The target is pyridoxamine 5-phosphate oxidase from Actinomycetes.

Target sequence: MPGPMSPAGRAAFLAASHVAILSVAGADGRPPLSSPVFYHYEPGGDLTFFTNTQGRKTRKAELIAAAGAVTVTVQTEDMPYKYVTIEGSVVSSGPATPDAMKKIAERYMPAEYADGFVQGEFAHPESAPVLYTVRPQRWFSSDLSEEPA

Starting binder sequence: MASEVSTTRVGGQEFLSFRFPDARFRLFAFPSPRGVRVLLFFFFDDDDDDESPLLVDVDDDTLRFFLRSLSPFFSREDLRLIRRTLRRVLRASR

In silico complex, binder last:
Amino acid sequence: MPGPMSPAGRAAFLAASHVAILSVAGADGRPPLSSPVFYHYEPGGDLTFFTNTQGRKTRKAELIAAAGAVTVTVQTEDMPYKYVTIEGSVVSSGPATPDAMKKIAERYMPAEYADGFVQGEFAHPESAPVLYTVRPQRWFSSDLSEEPA
Amino acid sequence: MASEVSTTRVGGQEFLSFRFPDARFRLFAFPSPRGVRVLLFFFFDDDDDDESPLLVDVDDDTLRFFLRSLSPFFSREDLRLIRRTLRRVLRASR
Repeated sequence: MPGPMSPAGRAAFLAASHVAILSVAGADGRPPLSSPVFYHYEPGGDLTFFTNTQGRKTRKAELIAAAGAVTVTVQTEDMPYKYVTIEGSVVSSGPATPDAMKKIAERYMPAEYADGFVQGEFAHPESAPVLYTVRPQRWFSSDLSEEPA
Repeated sequence: MASEVSTTRVGGQEFLSFRFPDARFRLFAFPSPRGVRVLLFFFFDDDDDDESPLLVDVDDDTLRFFLRSLSPFFSREDLRLIRRTLRRVLRASR
């Protein structure tokens, strides 16, 4: 029988390398905004992600600020099928630092390429990466490979 | 419409930036065990104008299909630049 993951298992799954889907409450009668994000997470800690506004006021930034909370979902697309969703409060937001960006980038590329990616992002004159820190408050998960004895 | 194109090289890696009147598209490519890993960042001028990331793995067998998927958005000249860049990175991965 499939079932929810253990607390350690869901934290480990979220800490593994995935592209996450961010969702935030909509406004003006529109449904929630959903967007892919690159993120960093370690068990027991907060989740960080960045998005690049390019120096503009963006709808994503305004909705996150208004809601003060987001959901983040990750899943596998092959067997064993699993997903983890967190609901969390946005406990900080602001200009990303190179160190925070590198922690995120290293989840998706080797360290030497992460250095180059971060350097390129901060050298680009229109680039304005914003870092969000999300504190997990509620967890939802399922692991279809779980088989009770 | 004509694109503005810039190329930035950092540590042997390449960034391509394409600016269109109603969109921006950035590409970062590096060697991977599967060939080339490509990070795509794009946004369109509308209500949701934040950058959206995608992550794609490309190898010798899939390069043509990847470029074809981009062809509705890019001129022949821009596609040629993307192709040359990805082929260069693919060769470096070997």

All structures and changes in binding described here are predictions, not measurements.

## Design 1: positions 49, 50 and 55

Changing the binder's aspartate 49 to glycine, aspartate 50 to threonine and leucine 55 to valine leaves predicted binding essentially unchanged. In the loop, position 49 only grazes the target either way, while Thr50 gives up the aspartate's hydrogen bond to target Thr58 and its packing against Thr58 and Lys60. On strand 5, the shorter Val55 keeps target Phe38 but loses Val19. These contacts seem dispensable, or are offset by shifts nearby. The starting design remains the running best.

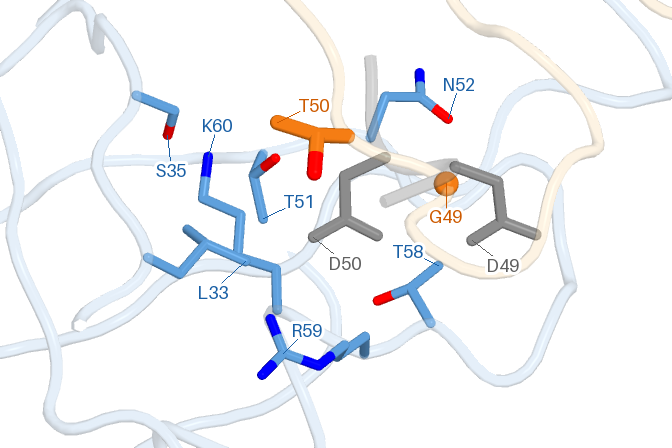
Aspartate 49 to glycine and aspartate 50 to threonine near target Thr58, Arg59 and Lys60, with old side chains gray, new ones orange and target residues blue. Throughout, dashed lines are the polar contacts of just the one model drawn; the description keeps to bonds found in a majority of the models.

## Design 2: position 17

Serine 17 to aspartate, on strand 2, makes no real difference to predicted binding. The serine hardly reaches target His124, whereas the aspartate rests against it and forms a hydrogen bond. A new hydrogen bond need not pay, perhaps because both partners must shed water to make it. The change is not kept.

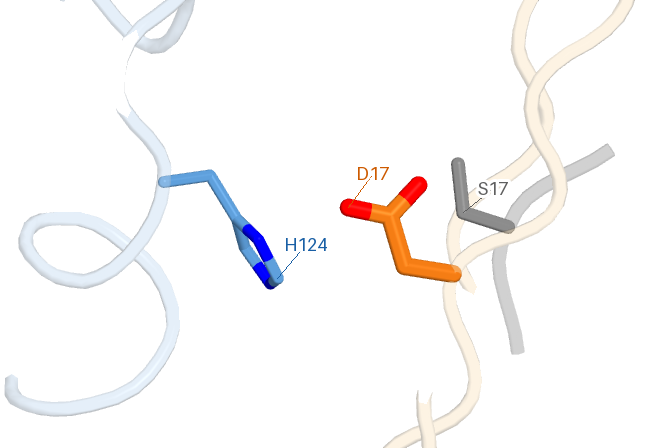
Serine 17 to aspartate, with target His124.

## Design 3: position 31

Proline 31 to serine, on strand 3, is predicted to be harmless but no help. The proline ring lies against target Tyr113, and serine keeps only a faint contact. Binder Phe15 now packs on that tyrosine, which may compensate. The running best keeps its proline.

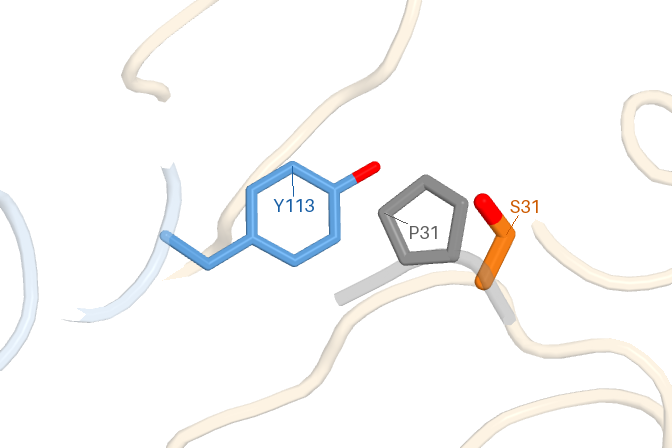
Proline 31 to serine, with target Tyr113.

## Design 4: position 54

With the binder's leucine 54 changed to alanine on strand 5, predicted binding is improved. Both residues merely brush target Phe38, so their own contacts do not explain the gain. Elsewhere, binder Phe41 picks up target Phe50, Phe43 picks up Thr58 and Arg26 picks up His124, although hydrogen bonds to target Asn52 and Gln54 are lost. The smaller side chain may let the sheet settle differently. This becomes the running best.

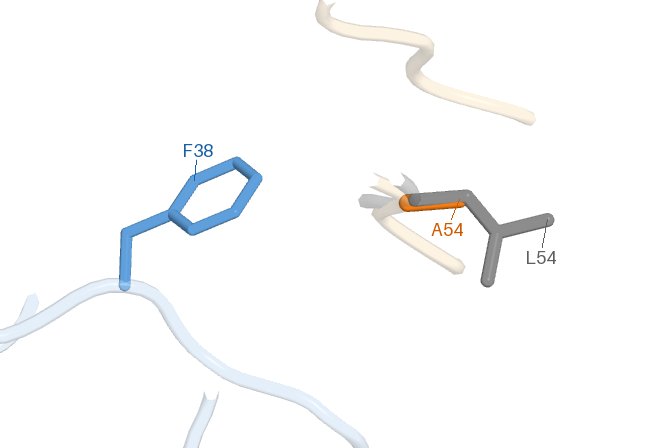
Leucine 54 to alanine, with target Phe38.

## Design 5: position 41

Phenylalanine 41 to leucine, on strand 4, is predicted to impair binding severely. The phenylalanine sits among the target's aromatic Phe38, Phe50 and Phe117, and leucine reaches only Phe117. Binder Arg37 also loses its hydrogen bond to the backbone of target Tyr108. Being hydrophobic is apparently not enough here, since spanning this cluster seems to take a broad, flat ring. Phe41 stays.

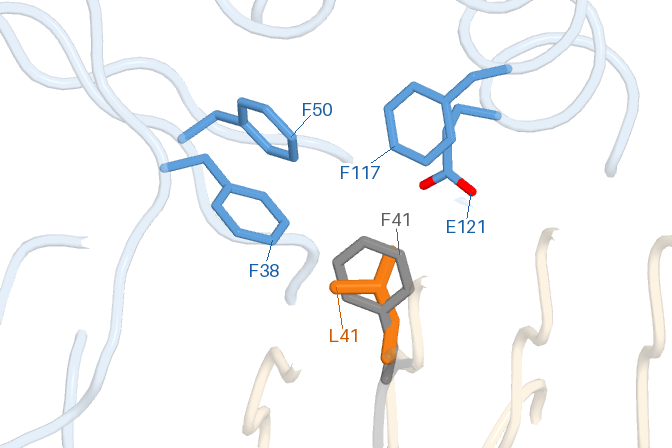
Phenylalanine 41 to leucine, with target Phe38, Phe50, Phe117 and Glu121.

## Design 6: position 53

Changing proline 53 to alanine, on strand 5, leaves predicted binding about where it was. Proline packs against target Pro36 and Phe38, and alanine retains Phe38 alone. Binder Asp48 also loses its salt bridge to target Arg59, so neither that bridge nor the Pro36 contact looks essential. Design 4 remains the running best.

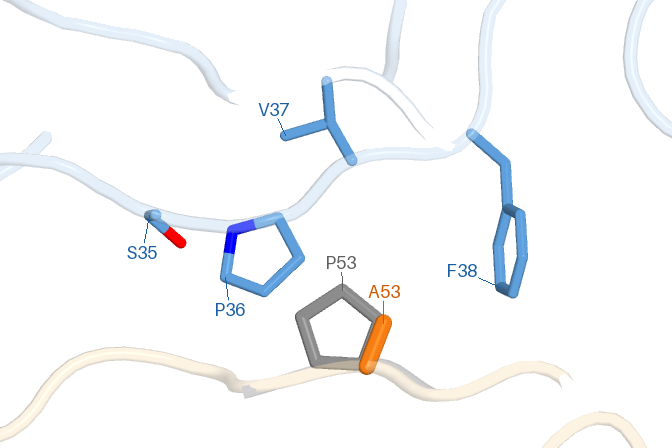
Proline 53 to alanine, with target Ser35, Pro36, Val37 and Phe38.

## Design 7: positions 30, 39 and 43

Together, the binder's phenylalanine 30 to tyrosine, leucine 39 to glutamine and phenylalanine 43 to leucine are predicted to destabilize the complex greatly. No reliable binding arrangement emerges, so only the old contacts can be described. On strand 3, Phe30 covers target Met109, Pro110 and Tyr113. On strand 4, Leu39 meets target Phe38 and Met109, and Phe43 lies along Thr53, Gln54, Arg56 and Thr58. Adding polar groups against a greasy surface is a plausible cause, but no single change can be blamed. All are discarded.

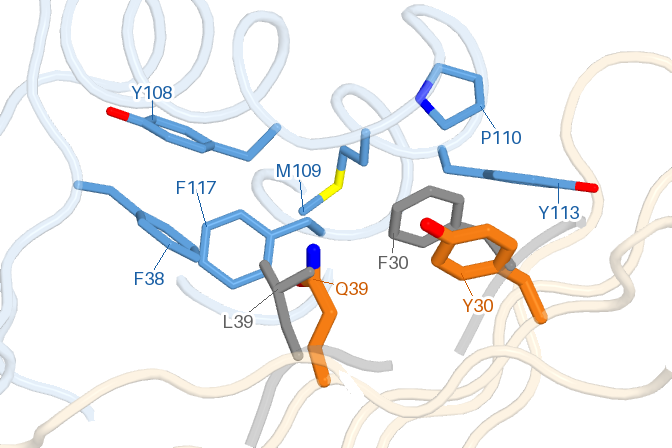
Phenylalanine 30 to tyrosine and leucine 39 to glutamine, with target Phe38, Met109, Pro110 and Tyr113.

## Design 8: position 48

Aspartate 48 to tyrosine, in the binder's acidic loop, is expected to hurt binding. The aspartate forms salt bridges with target Arg30 and Arg59, and its backbone hydrogen-bonds to that of Arg59. Tyrosine trades all this for a hydrogen bond to the backbone of target Ser34. A negative charge probably suits this basic patch better than a bulky neutral ring, and Asp48 is retained.

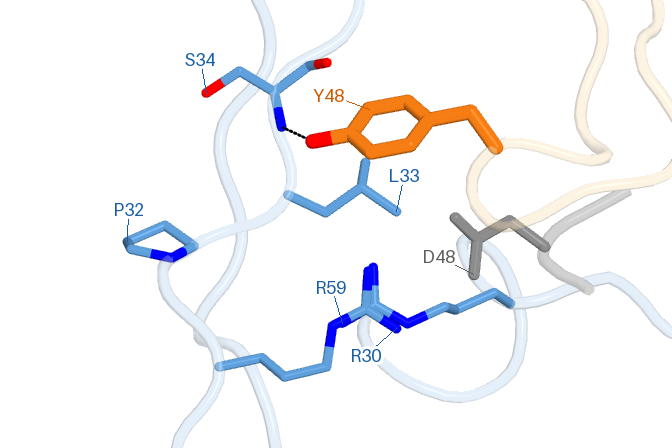
Aspartate 48 to tyrosine, with target Arg30, Ser34 and Arg59.

## Design 9: position 30

When the binder's phenylalanine 30 is changed to arginine, predicted binding is sharply reduced. The model again cannot place the binder with confidence, and this time a single change is responsible. The patch formed by target Met109, Pro110 and Tyr113 is largely nonpolar, so arginine would likely bury a charge with no partner while removing a well-fitted ring. The running best stands.

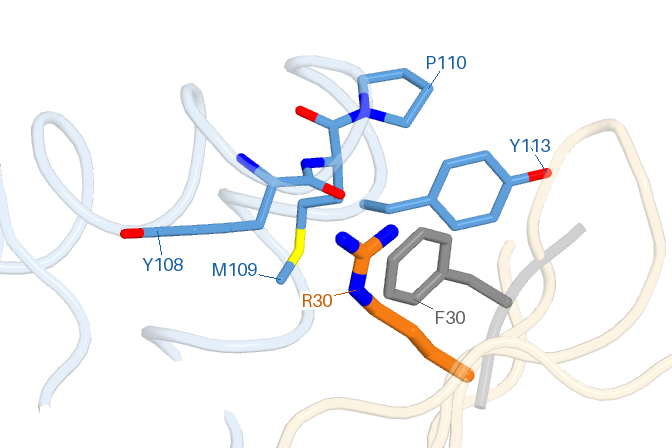
Phenylalanine 30 to arginine, with the variant laid onto the earlier design's pose beside target Tyr108, Met109, Pro110 and Tyr113.

## Design 10: position 28

Phenylalanine 28 to tyrosine, on strand 3, is predicted to improve binding. Phenylalanine packs against target Met109 and Phe117. Tyrosine leaves Met109, keeps Phe117 and extends to Gly120 and Glu121, hydrogen-bonding to their backbone and to the Glu121 side chain. It seems to suit a boundary where the ring can stay on nonpolar surface while the hydroxyl finds polar partners. This design, carrying Ala54 and Tyr28, is the new running best.

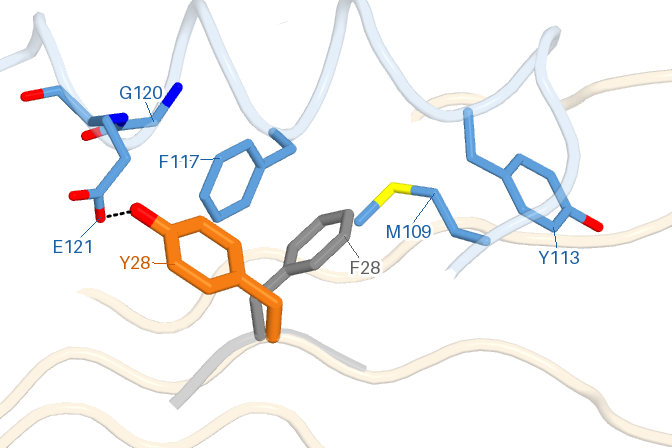
Phenylalanine 28 to tyrosine, with target Met109, Phe117, Gly120 and Glu121.

## Design 11: positions 12, 13 and 53

The combination of glycine 12 to leucine, glutamine 13 to glycine and proline 53 to alanine is predicted to stabilize the complex. Leu12, in a loop, just grazes target Tyr113, and Gly13, on strand 2, gives up the glutamine's hydrogen bond to it. Ala53 again keeps target Phe38 and loses Pro36. Elsewhere, binder Val10 gains target Gly116, and binder Arg19 and Arg24 form salt bridges with target Glu126.

The changed residues' own contacts do not account for the gain. Ala53 alone was neutral in design 6, which hints at an effect of reshaping the turn around positions 12 and 13, but does not establish it. All three changes pass into the running best.

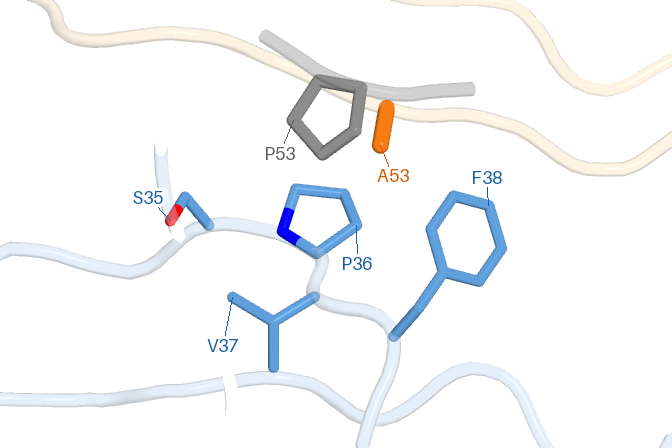
Proline 53 to alanine, with target Ser35, Pro36, Val37 and Phe38.

## Design 12: position 10

Valine 10 to glutamate, on strand 1, is predicted to be harmful to binding. Valine packs against Tyr113 and Gly116 on a target helix. Glutamate loses Tyr113 and lies over Gly116 and Gly120, with no salt bridge to repay its charge. Binder Tyr28 also loses its hydrogen bond and packing with target Glu121, suggesting that the binder shifts along the helix. The change is dropped.

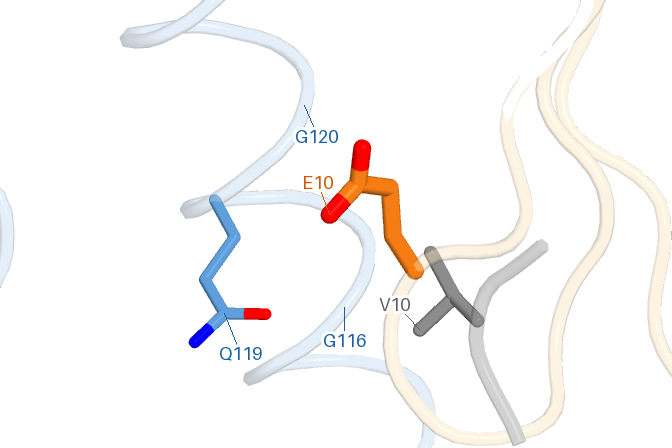
Valine 10 to glutamate, with the old binder laid onto the new pose beside target Gly116, Gln119 and Gly120.

## Design 13: positions 30, 39 and 51

Predicted binding is reduced when the binder's phenylalanine 30 goes to leucine, leucine 39 to alanine and glutamate 51 to aspartate. Leu30 keeps target Met109 and Tyr113 but misses Pro110, while Ala39 keeps Phe38 but misses Met109. In the loop, Asp51 exchanges contacts with target Asn52 for a hydrogen bond to Thr51 and a salt bridge with Lys60, and escapes the like charge of Glu121. Thinner hydrophobic packing may outweigh these seemingly better charge pairings, though the effects cannot be separated. None is carried forward.

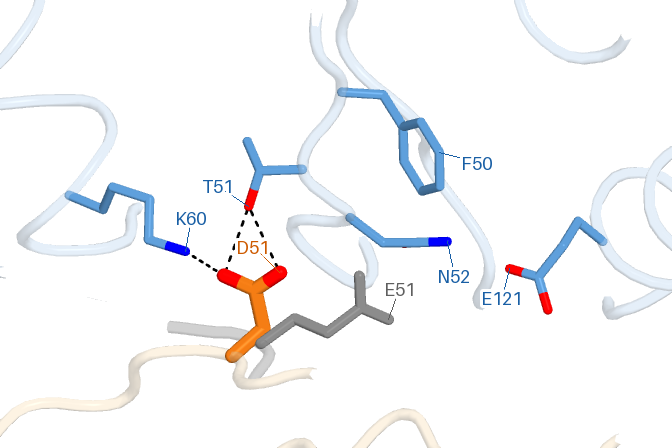
Glutamate 51 to aspartate, with target Thr51, Asn52, Lys60 and Glu121.

## Design 14: position 10

Valine 10 to threonine is predicted to impair binding. Threonine has nearly valine's shape, with a hydroxyl replacing a methyl, yet it leaves target Tyr113 and sits against Gly116 and Gln119. As in design 12, binder Tyr28 loses its hold on target Glu121. Since charged and neutral polar residues behave alike, the position probably needs valine's nonpolar character. Val10 stays.

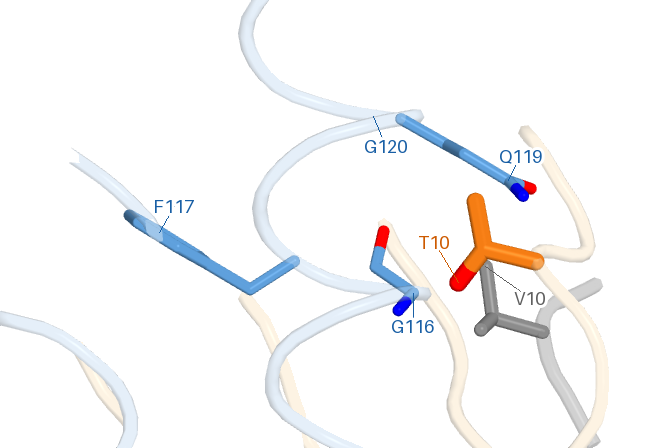
Valine 10 to threonine, with the old binder laid onto the new pose beside target Gly116, Phe117, Gln119 and Gly120.

## Design 15: position 41

Phenylalanine 41 to aspartate is expected to hurt binding badly. The packing against target Phe38, Phe50 and Phe117 disappears, and the new carboxylate sits near the negative charge of target Glu121. Repulsion may contribute, but uncharged leucine also fared very poorly, so losing the ring is the likelier shared cause. The running best is unaltered.

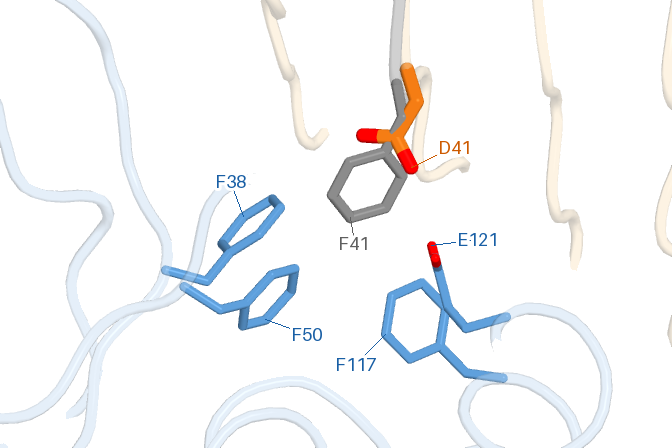
Phenylalanine 41 to aspartate, with target Phe38, Phe50, Phe117 and Glu121.

## Design 16: positions 43, 53 and 55

With the binder's phenylalanine 43 changed to glutamate, alanine 53 to valine and leucine 55 to valine, predicted binding is about the same. Glu43 keeps target Gln54 and swaps Thr53 for Asn52, a polar surface that may have little need of a ring. Val53 adds target Pro36 and Val37 to Phe38, while Val55 keeps Val19 and Phe38 but loses Tyr108. These positions look tolerant, although gains and losses could be cancelling. The changes are not adopted.

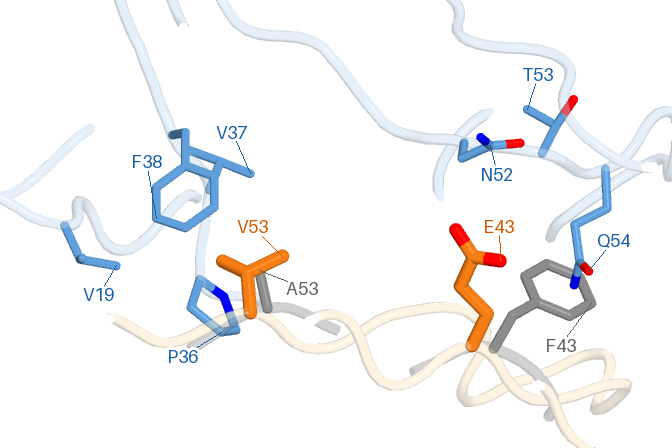
Phenylalanine 43 to glutamate and alanine 53 to valine, with target Pro36, Val37, Phe38, Asn52, Thr53 and Gln54.

## Design 17: position 28

Changing tyrosine 28 to phenylalanine restores the starting residue, and predicted binding is reduced. The ring still packs against target Phe117 and Glu121, and also meets Gly120, but it cannot hydrogen-bond to Glu121. Because only the hydroxyl is removed, this supports the inference from design 10 that the polar tip matters. Tyr28 is kept.

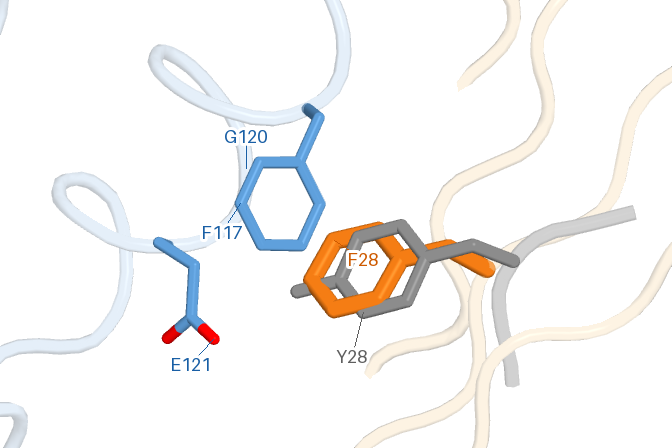
Tyrosine 28 to phenylalanine, with target Phe117, Gly120 and Glu121.

## Design 18: positions 24, 26 and 55

Arginine 24 to glutamine, arginine 26 to lysine and leucine 55 to phenylalanine are together predicted to be very harmful to binding. On strand 3, Gln24 loses the salt bridge to target Glu126, but avoids the like charge of Arg56 and hydrogen-bonds to Gln54. Lys26 preserves the salt bridge to target Glu121, and Phe55 meets target Val19, Phe38 and Tyr108 just as leucine does.

These contacts do not explain so large a drop, especially as design 16 lost the same Arg24 bridge without penalty. Crowding by Phe55 or a poorer fit of Lys26 is possible, but neither is tested alone. The changes are set aside.

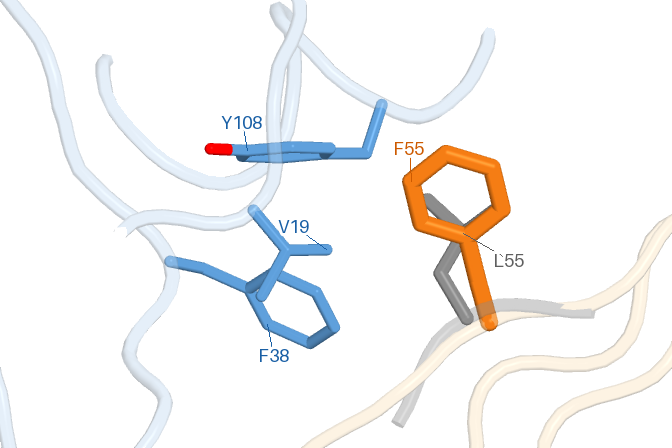
Leucine 55 to phenylalanine, with target Val19, Phe38 and Tyr108.

## What the target wants

Design 11 is the best overall, with a confidently modelled interface and predicted binding greatly improved over the start. It carries glycine 12 to leucine, glutamine 13 to glycine, phenylalanine 28 to tyrosine, proline 53 to alanine and leucine 54 to alanine.

Final binder sequence: MASEVSTTRVGLGEFLSFRFPDARFRLYAFPSPRGVRVLLFFFFDDDDDDESAALVDVDDDTLRFFLRSLSPFFSREDLRLIRRTLRRVLRASR

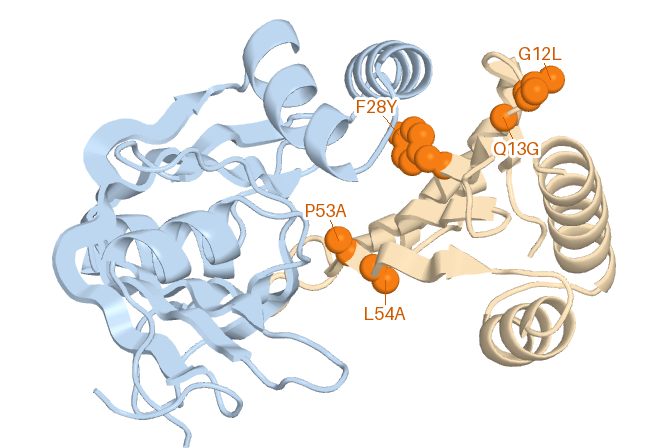
The whole final complex, with the target pale blue, the binder pale orange and side chains that differ from the start as orange spheres.

The predictions favor a binder sheet that covers the target's hydrophobic surface with aromatic rings. Binder Phe41 spans target Phe38, Phe50 and Phe117, and binder Phe30 covers target Met109, Pro110 and Tyr113. Binder position 28 does best as tyrosine, with its ring on target Phe117 and its hydroxyl toward Glu121. Position 10 prefers nonpolar valine against target Tyr113 and Gly116, and position 48 prefers aspartate near target Arg30.

Alanine is favored over leucine at binder position 54, apparently for indirect reasons. The binder's Leu12 and Gly13 are supported only as part of a combination, and Leu39, Arg24 and Arg26 are prudent to keep, though none was changed alone. Positions 17, 31 and 53 appear flexible, as do 43, 49 and 50 in combinations, and position 55 accepts valine.

The predictions argue against shrinking the ring at binder position 41, placing a charge at 30 or 41, making 10 polar, or replacing the acid at 48 with a bulky neutral residue. An added hydrogen bond or salt bridge is no guarantee of better predicted binding, and the clearest gain from one comes where the hydrophobic packing beneath it is preserved.